# Designing a nanobody against YajD

The target was the putative HNH nuclease YajD from Staphylococcaceae: MKEVNTIPLKKCNKVNCNKLIDFKESYCDEHRHLKNEYKKNYDSLRYERDKMFVRFYNSKQWKDTRRTVMFRDDNLCQNCLRNGLYTKANVVDHVIEVKDDYDKRLDTDNLEALCHECHNNKTIREKKRRAGEG

The starting nanobody, numbered sequentially along its chain, was: EVQLLESGGGLVQPGGSLRLSCAASGFTFSDSSMYWVRQAPGKGPEWVSTIFKIDDRTYYADSVKGRFTISRDNSKNTLYLQMNSLRAEDTAVYYCAKFGVGDDDSVIMYRGQGTLVTVSS

Computed backbone of the complex, before any changes:
């Protein structure tokens, strides 16, 4: 009785390593540490950055500042107001994004109330600007 | 009941000056941001200026920057607009305003009957 079982094999992802491994693996036993090391460093840096932003936006300081700015701006979208329109604001927006200048995150001169449409349009413009830089 | 009464409009030559006043009652004036809005004949409303309730910071439309000054006297419940270097395109009915949000989440403008400013040779 012959059993025909094959497991697809691939080359280890380490440059210049020719060991054949299970196709579901990324590295051979000699280079397995590279998988965890690269993933750990990348995920750790991104996790800490994202965690910092989550902490800020959930903070009492931010919530109090947001309420102050919304009160200052009479719940009016400031971009619409500058364009002669009277639209209810839904969010408080950073003129200079938190990721671009963290020290201005609570500066009310860097904050204004916006409606969803104006906020979305700004987000699209900032995304394009960063992609063009990148 | 919010009541706003504008005054001080009139006929003035180009390059002239006028000072508008707005008497306010029926709300806590010092706790309210105040606005000047104008409407030229046959046109929609145009925002002119804001004085913010928290710090009295002032903002202006580009068309009036450097020529107009918004101010207020909280002890008299009075809003002012000093208009200098007036131009023909400043001809409009001027309203002082405050805004609120209605029960249906809509923006409500409270304004007076306005005061006419005519800038003509």

Every structure and change in binding described here was computed rather than measured.

## CDR2 and its neighbours around the target's Phe71 to Asp74

Trial 1 changed the binder's phenylalanine 52 to lysine and isoleucine 54 to leucine. Both had rested against the target's Arg72, and Ile54 also against Thr68 and Phe71. The pair appeared to improve predicted binding, and this design became the current lead. Lys52 stayed beside Arg72 despite their like charges, adding a salt bridge to the target's Asp73 and a hydrogen bond to its Gln78. Leu54 lost only the Thr68 contact. The new polar bonds plausibly outweighed the repulsion, though neither mutation was tested alone.

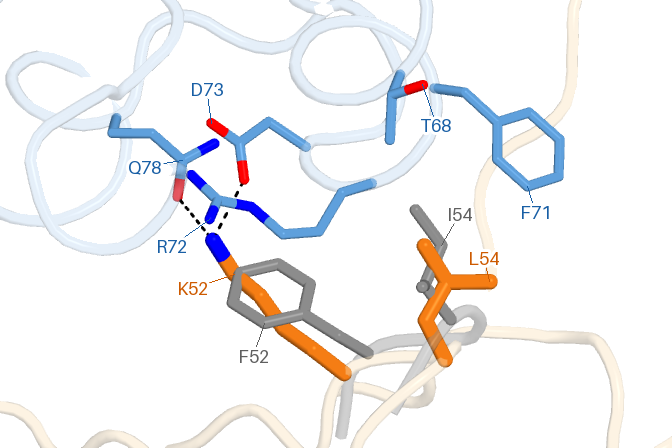
Phenylalanine 52 to lysine and isoleucine 54 to leucine, with old side chains gray, new ones orange, and target residues including Phe71, Arg72, Asp73 and Gln78 blue. Each close-up shows one of several predicted models, with close polar atoms joined by dashes; the discussion ignores those that don't recur across predictions.

Trial 2 changed leucine 54 to tryptophan and valine 101 to isoleucine. Leu54 had lain against the target's Phe71 and Arg72, while Val101 only grazed its Asn75. The prediction was that binding went down. Trp54 touched the target's Thr68 and Phe71 but left Arg72, and Ile101 settled against Asn75. The larger side chains apparently gained less than they gave up.

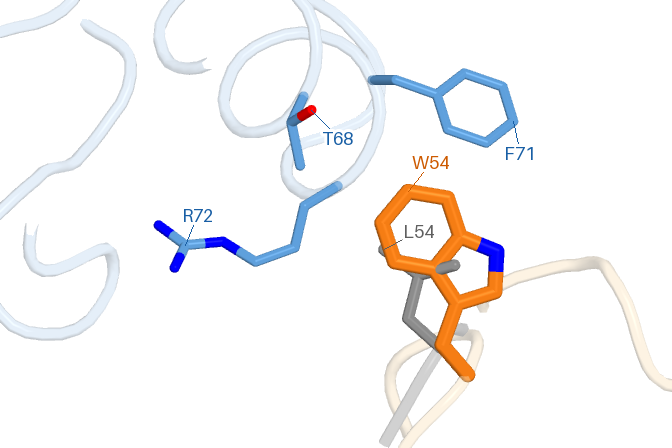
Leucine 54 to tryptophan near the target's Thr68, Phe71 and Arg72, with the old binder overlaid on the new pose.

Trial 3 tried tyrosine 35 to asparagine, lysine 52 to histidine and lysine 53 to alanine. On the target, Tyr35 had hydrogen-bonded to Asp74 and touched Leu76 and Leu81, while the lysines paired with Asp73 and Asp74, respectively. Binding dropped sharply, according to the model. No reliable pose emerged, so the new contacts were unknown, but removing an aromatic ring and both partners for the aspartates was a likely cause.

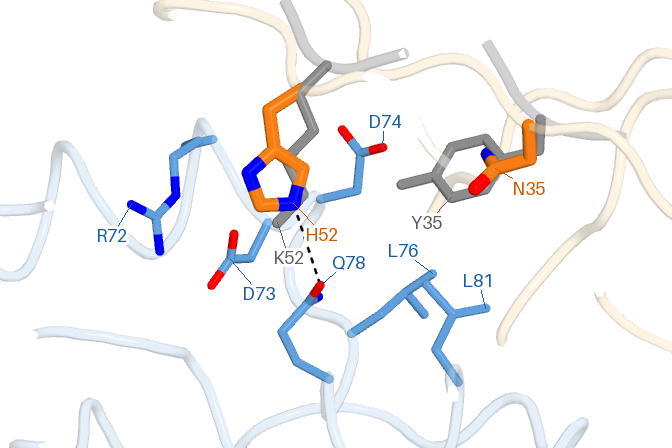
Lysine 52 to histidine and tyrosine 35 to asparagine, with the target's Asp73, Asp74, Leu76 and Leu81.

Trial 4 changed only lysine 53 to threonine. Besides its salt bridge to the target's Asp74, the lysine had hydrogen-bonded to the Phe71 backbone and leaned on Phe71 and Arg72. The mutation appeared to impair predicted binding. Thr53 kept the packing but made neither polar bond, suggesting that this position needed lysine's reach and positive charge.

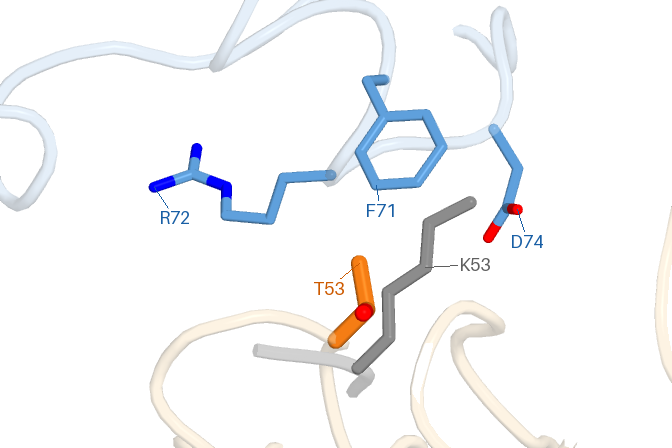
Lysine 53 to threonine beside the target's Phe71, Arg72 and Asp74.

## The three loops, from the target's Asp74 to Tyr86 and Lys88

Trial 5 combined tyrosine 35 to phenylalanine, lysine 53 to aspartate and aspartate 105 to proline. Tyr35 and Lys53 had both bonded to the target's Asp74, and Asp105 had made a backbone hydrogen bond with its Lys88. The computed verdict was that binding was far down. The model could not place the binder with confidence. Asp74 would have lost two partners and faced a negative charge, which may explain the result.

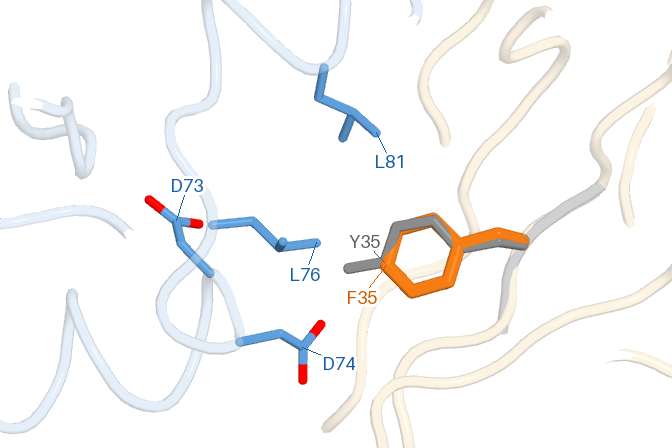
Tyrosine 35 to phenylalanine, overlaid on the earlier pose, with the target's Asp73, Asp74, Leu76 and Leu81.

Trial 6 tried lysine 53 to glutamine, phenylalanine 99 to aspartate and valine 107 to arginine. Lys53 had paired with the target's Asp74, Phe99 had covered its Leu76 and Tyr86, and Val107 had touched its Leu76 and Lys88. Modelled binding fell steeply, and the pose was uncertain. Two new charges probably suited the nonpolar patch around Leu76 poorly, and glutamine could not replace the salt bridge.

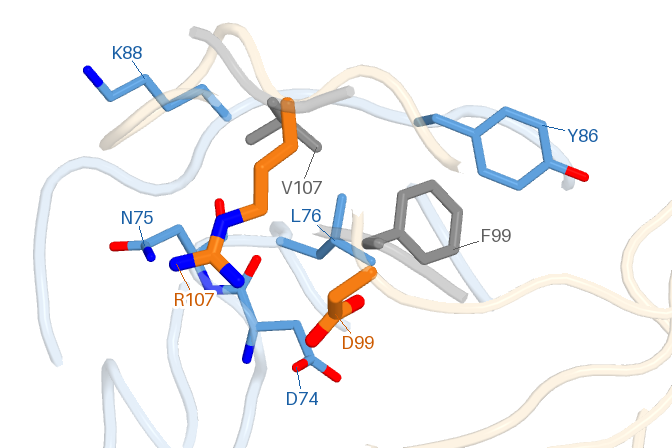
Valine 107 to arginine and phenylalanine 99 to aspartate, overlaid on the earlier pose, with the target's Leu76, Tyr86 and Lys88.

Trial 7 changed serine 33 to glycine, arginine 57 to leucine and phenylalanine 99 to tyrosine. On the target, Ser33 had hydrogen-bonded to Asp74, Arg57 had formed a salt bridge with Asp109, and Phe99 had touched Leu76 and Tyr86. The set appeared to impair predicted binding severely, leaving no trustworthy structure. It removed two polar side chains and added a hydroxyl near a nonpolar surface, and any of these changes could have mattered.

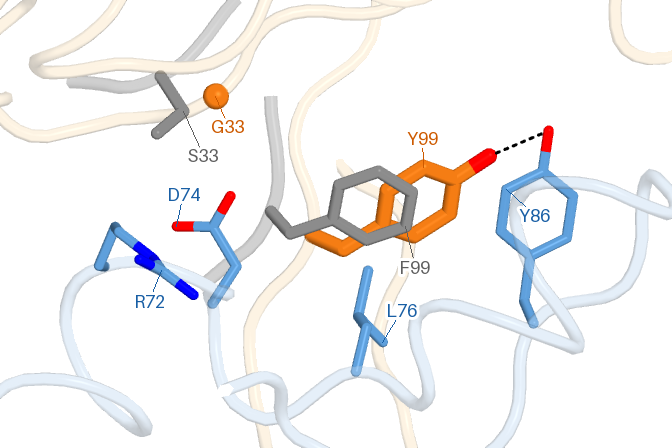
Phenylalanine 99 to tyrosine and serine 33 to glycine, with the target's Arg72, Asp74, Leu76 and Tyr86.

Trial 8 paired lysine 53 to glutamine with phenylalanine 99 to methionine. The lysine had engaged the target's Phe71, Arg72 and Asp74, and the ring its Leu76 and Tyr86. The model's call was a large fall in binding, with no settled pose. Methionine is nonpolar but more flexible than a ring and may have packed less well, although its effect could not be separated from the loss of the lysine.

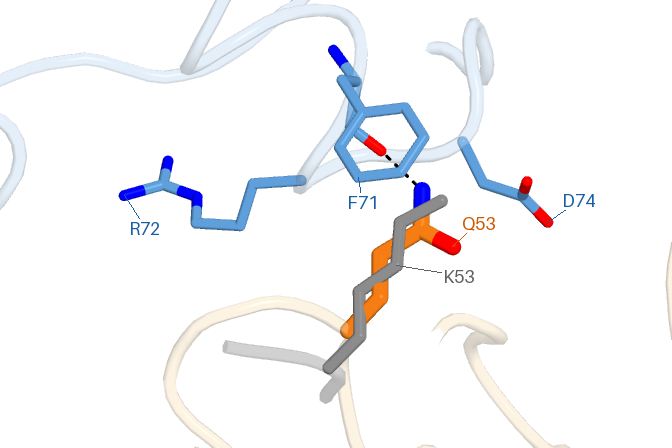
Lysine 53 to glutamine beside the target's Phe71, Arg72 and Asp74.

Trial 9 tried lysine 53 to glutamine, arginine 57 to serine and valine 107 to asparagine. The two basic residues had paired with the target's Asp74 and Asp109, and Val107 had sat against its Leu76 and Lys88. Binding dropped heavily in the prediction, and the binder's placement was unresolved. Giving up two salt bridges while making a nonpolar contact polar was probably too costly.

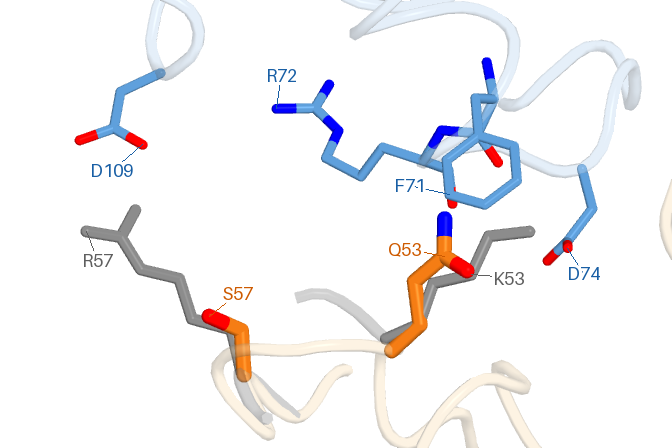
Lysine 53 to glutamine and arginine 57 to serine, overlaid on the earlier pose, with the target's Phe71, Arg72, Asp74 and Asp109.

Trial 10 changed tyrosine 35 to lysine and methionine 109 to isoleucine. Tyr35 had spanned the target's Asp74, Leu76 and Leu81, and Met109 had touched its Tyr86. The pair appeared to weaken computed binding greatly, and no dependable pose was found. Lysine might in principle pair with Asp74, but it would probably cover the two leucines less well than a ring. The part played by Ile109 was unknown.

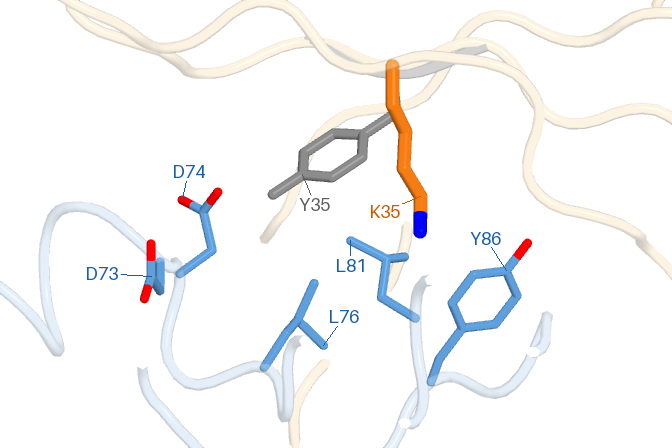
Tyrosine 35 to lysine, overlaid on the earlier pose, with the target's Asp74, Leu76, Leu81 and Tyr86.

Trial 11 changed serine 33 to threonine and lysine 53 to glycine, two residues that had bonded to the target's Asp74. The prediction put binding far down and gave no clear arrangement of the complex. Glycine removed a side chain whose replacement had already been unfavorable in trial 4, and threonine's extra methyl group may have added crowding.

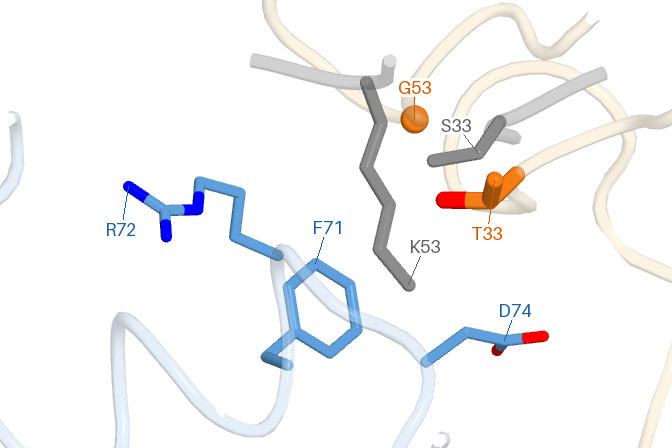
Lysine 53 to glycine and serine 33 to threonine, with the target's Phe71, Arg72 and Asp74.

## CDR2 beside the target's Arg72 and Asp109

Trial 12 tried leucine 54 to tryptophan alone. In the current lead, still the design from trial 1, Leu54 touched the target's Phe71 and Arg72. Binding dropped, according to the model. Trp54 again exchanged Arg72 for Thr68, and the binder's Ser33 lost its hydrogen bond to the target's Asp74. Tryptophan was thus unfavorable without the second mutation of trial 2, perhaps because its bulk shifted the loop.

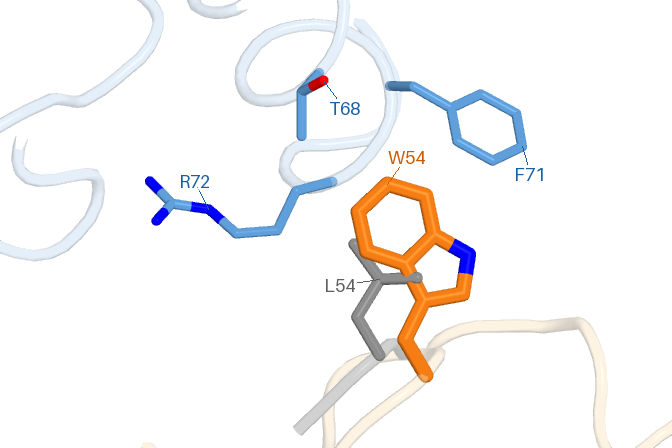
Leucine 54 to tryptophan beside the target's Thr68, Phe71 and Arg72.

Trial 13 changed arginine 57 to lysine, where the arginine had formed a salt bridge with the target's Asp109. The mutation appeared to improve predicted binding and was carried into the current lead. Lys57 kept the bridge, and the binder's Ser33 gained a hydrogen bond to the backbone of the target's Arg72. The smaller charged group may have allowed a better fit, though the contacts at position 57 did not themselves explain the gain.

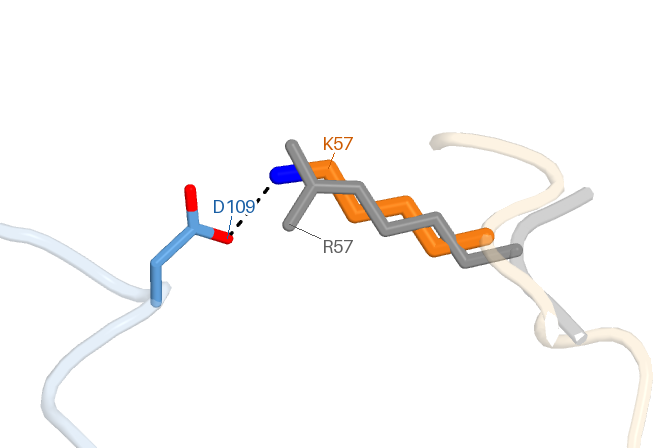
Arginine 57 to lysine beside the target's Asp109.

## CDR1 and CDR3 around the target's Asn75 and Leu76

Trial 14 changed tyrosine 35 to valine. The tyrosine had hydrogen-bonded to the target's Asp74 while resting against Asp74, Leu76 and Leu81. The computed call was that binding was sharply down, and no reliable pose remained. This single mutation suggested that being nonpolar was not enough here, since valine has neither the ring's reach nor its hydroxyl.

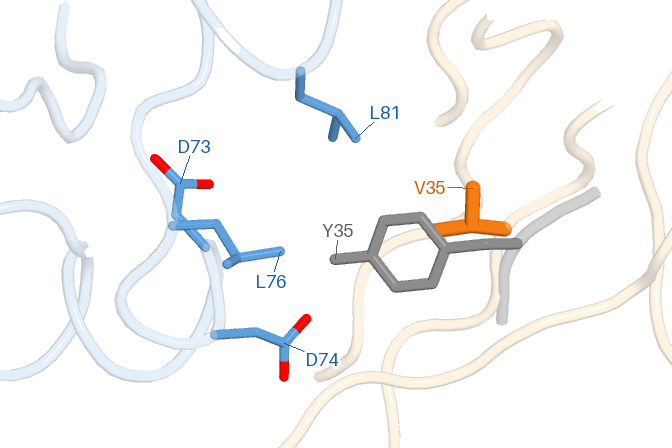
Tyrosine 35 to valine, with the target's Asp73, Asp74, Leu76 and Leu81.

Trial 15 tried aspartate 31 to serine, aspartate 105 to asparagine and methionine 109 to proline. Asp31 had made no lasting contact, Asp105 had held the target's Lys88 through a salt bridge and a backbone hydrogen bond, and Met109 had touched its Tyr86. Modelled binding rose, and all three mutations entered the current lead. Asn105 left Lys88 for a backbone hydrogen bond with the target's Asn75, against which the binder's Val101 now packed. Pro109 kept the Tyr86 contact. CDR3 may have settled more favorably, and shedding two negative charges may have suited a site with several aspartates, but no single mutation could be credited.

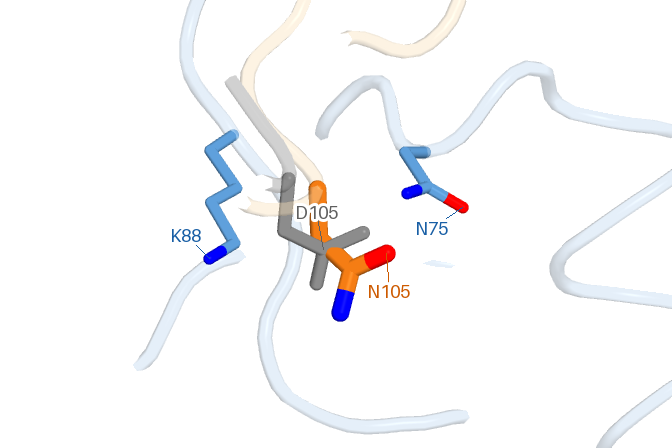
Aspartate 105 to asparagine, with the target's Asn75 and Lys88.

Trial 16 changed tyrosine 35 to histidine and valine 107 to leucine. On the target, Tyr35 had bonded to Asp74 and touched Leu76 and Leu81, while Val107 lay against Asn75, Leu76 and Lys88. The pair appeared to impair predicted binding greatly, and the complex could not be modelled confidently. Histidine may have been too short and polar to stand in for tyrosine, and leucine too large for valine's place.

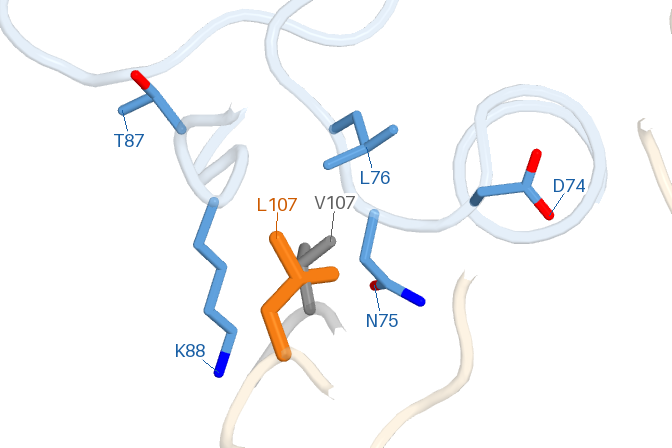
Valine 107 to leucine, with the target's Asn75, Leu76 and Lys88.

Trial 17 changed serine 33 to tryptophan. In the current lead, the serine hydrogen-bonded to the backbone of the target's Arg72. The model's verdict was a steep loss of binding, without a credible pose. A serine that reaches the target's backbone sits close to the surface, so there was probably no room for an indole ring.

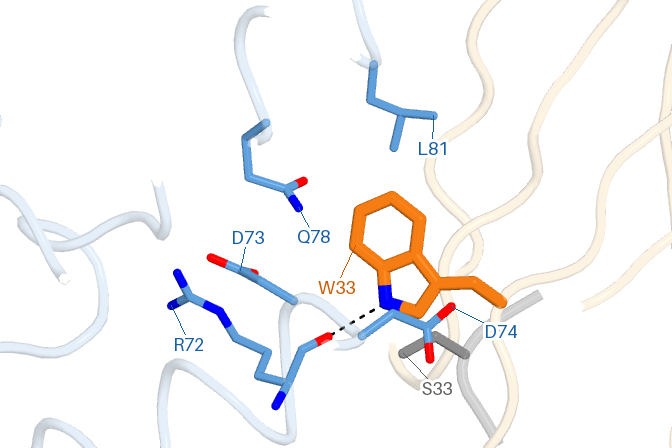
Serine 33 to tryptophan, with the target's Arg72, Asp73, Asp74, Gln78 and Leu81.

Trial 18 tried phenylalanine 99 to tyrosine alone, where the ring had packed against the target's Asp74, Leu76 and Tyr86. Binding fell a long way in the prediction. Tyr99 still touched Leu76 and Tyr86 but lost Asp74, and the binder's Val107 lost contact with the target's Asn75. These modest changes did not fully explain so large a fall. One possibility was that the added hydroxyl was buried without a hydrogen-bond partner.

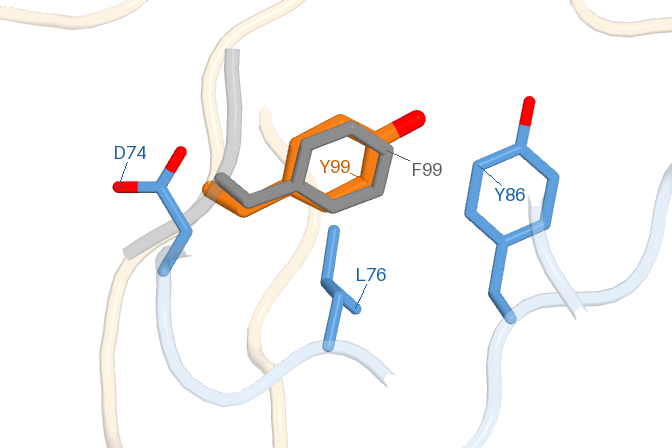
Phenylalanine 99 to tyrosine, with the target's Asp74, Leu76 and Tyr86.

## The whole interface

The best design came from trial 15 and also carried the mutations of trials 1 and 13. It was predicted to bind far better than the starting nanobody, with moderate confidence in the modelled interface.

Its sequence was: EVQLLESGGGLVQPGGSLRLSCAASGFTFSSSSMYWVRQAPGKGPEWVSTIKKLDDKTYYADSVKGRFTISRDNSKNTLYLQMNSLRAEDTAVYYCAKFGVGDDNSVIPYRGQGTLVTVSS

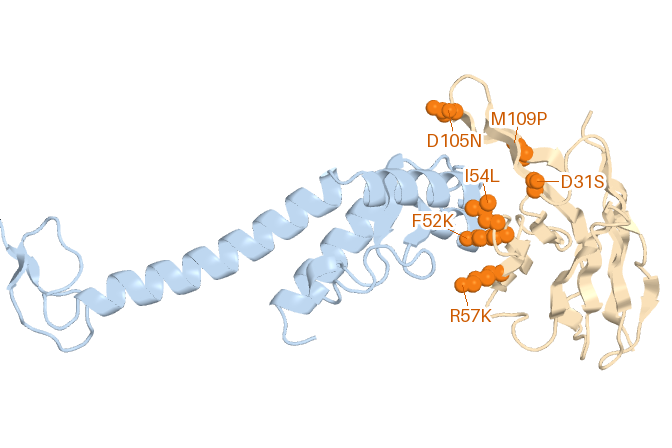
The final complex, with the target pale blue, the binder pale orange and the side chains that differ from the start as orange spheres.

The predictions favored a binder that met the target's aspartates with positive charges, pairing the binder's Lys52, Lys53 and Lys57 with Asp73, Asp74 and Asp109, respectively. They also favored two particular rings on the binder. Tyr35 combined a hydrogen bond to the target's Asp74 with packing against its Leu76 and Leu81, and Phe99 covered its Leu76 and Tyr86. The framework residue Trp47, which was never varied, lay against the target's Leu81 and Arg82.

Around this core, the preferred binder had a small hydrogen-bonding serine at 33, a medium-sized nonpolar leucine at 54 and a compact valine at 107. Ser31, Asn105 and Pro109 were supported only as a group. The predictions argued against tryptophan at 33 or 54, an added hydroxyl at 99 and, less directly, charged side chains facing the target's Leu76. Above all, they favored keeping Tyr35 and Lys53, since every design that replaced either was predicted to bind less well.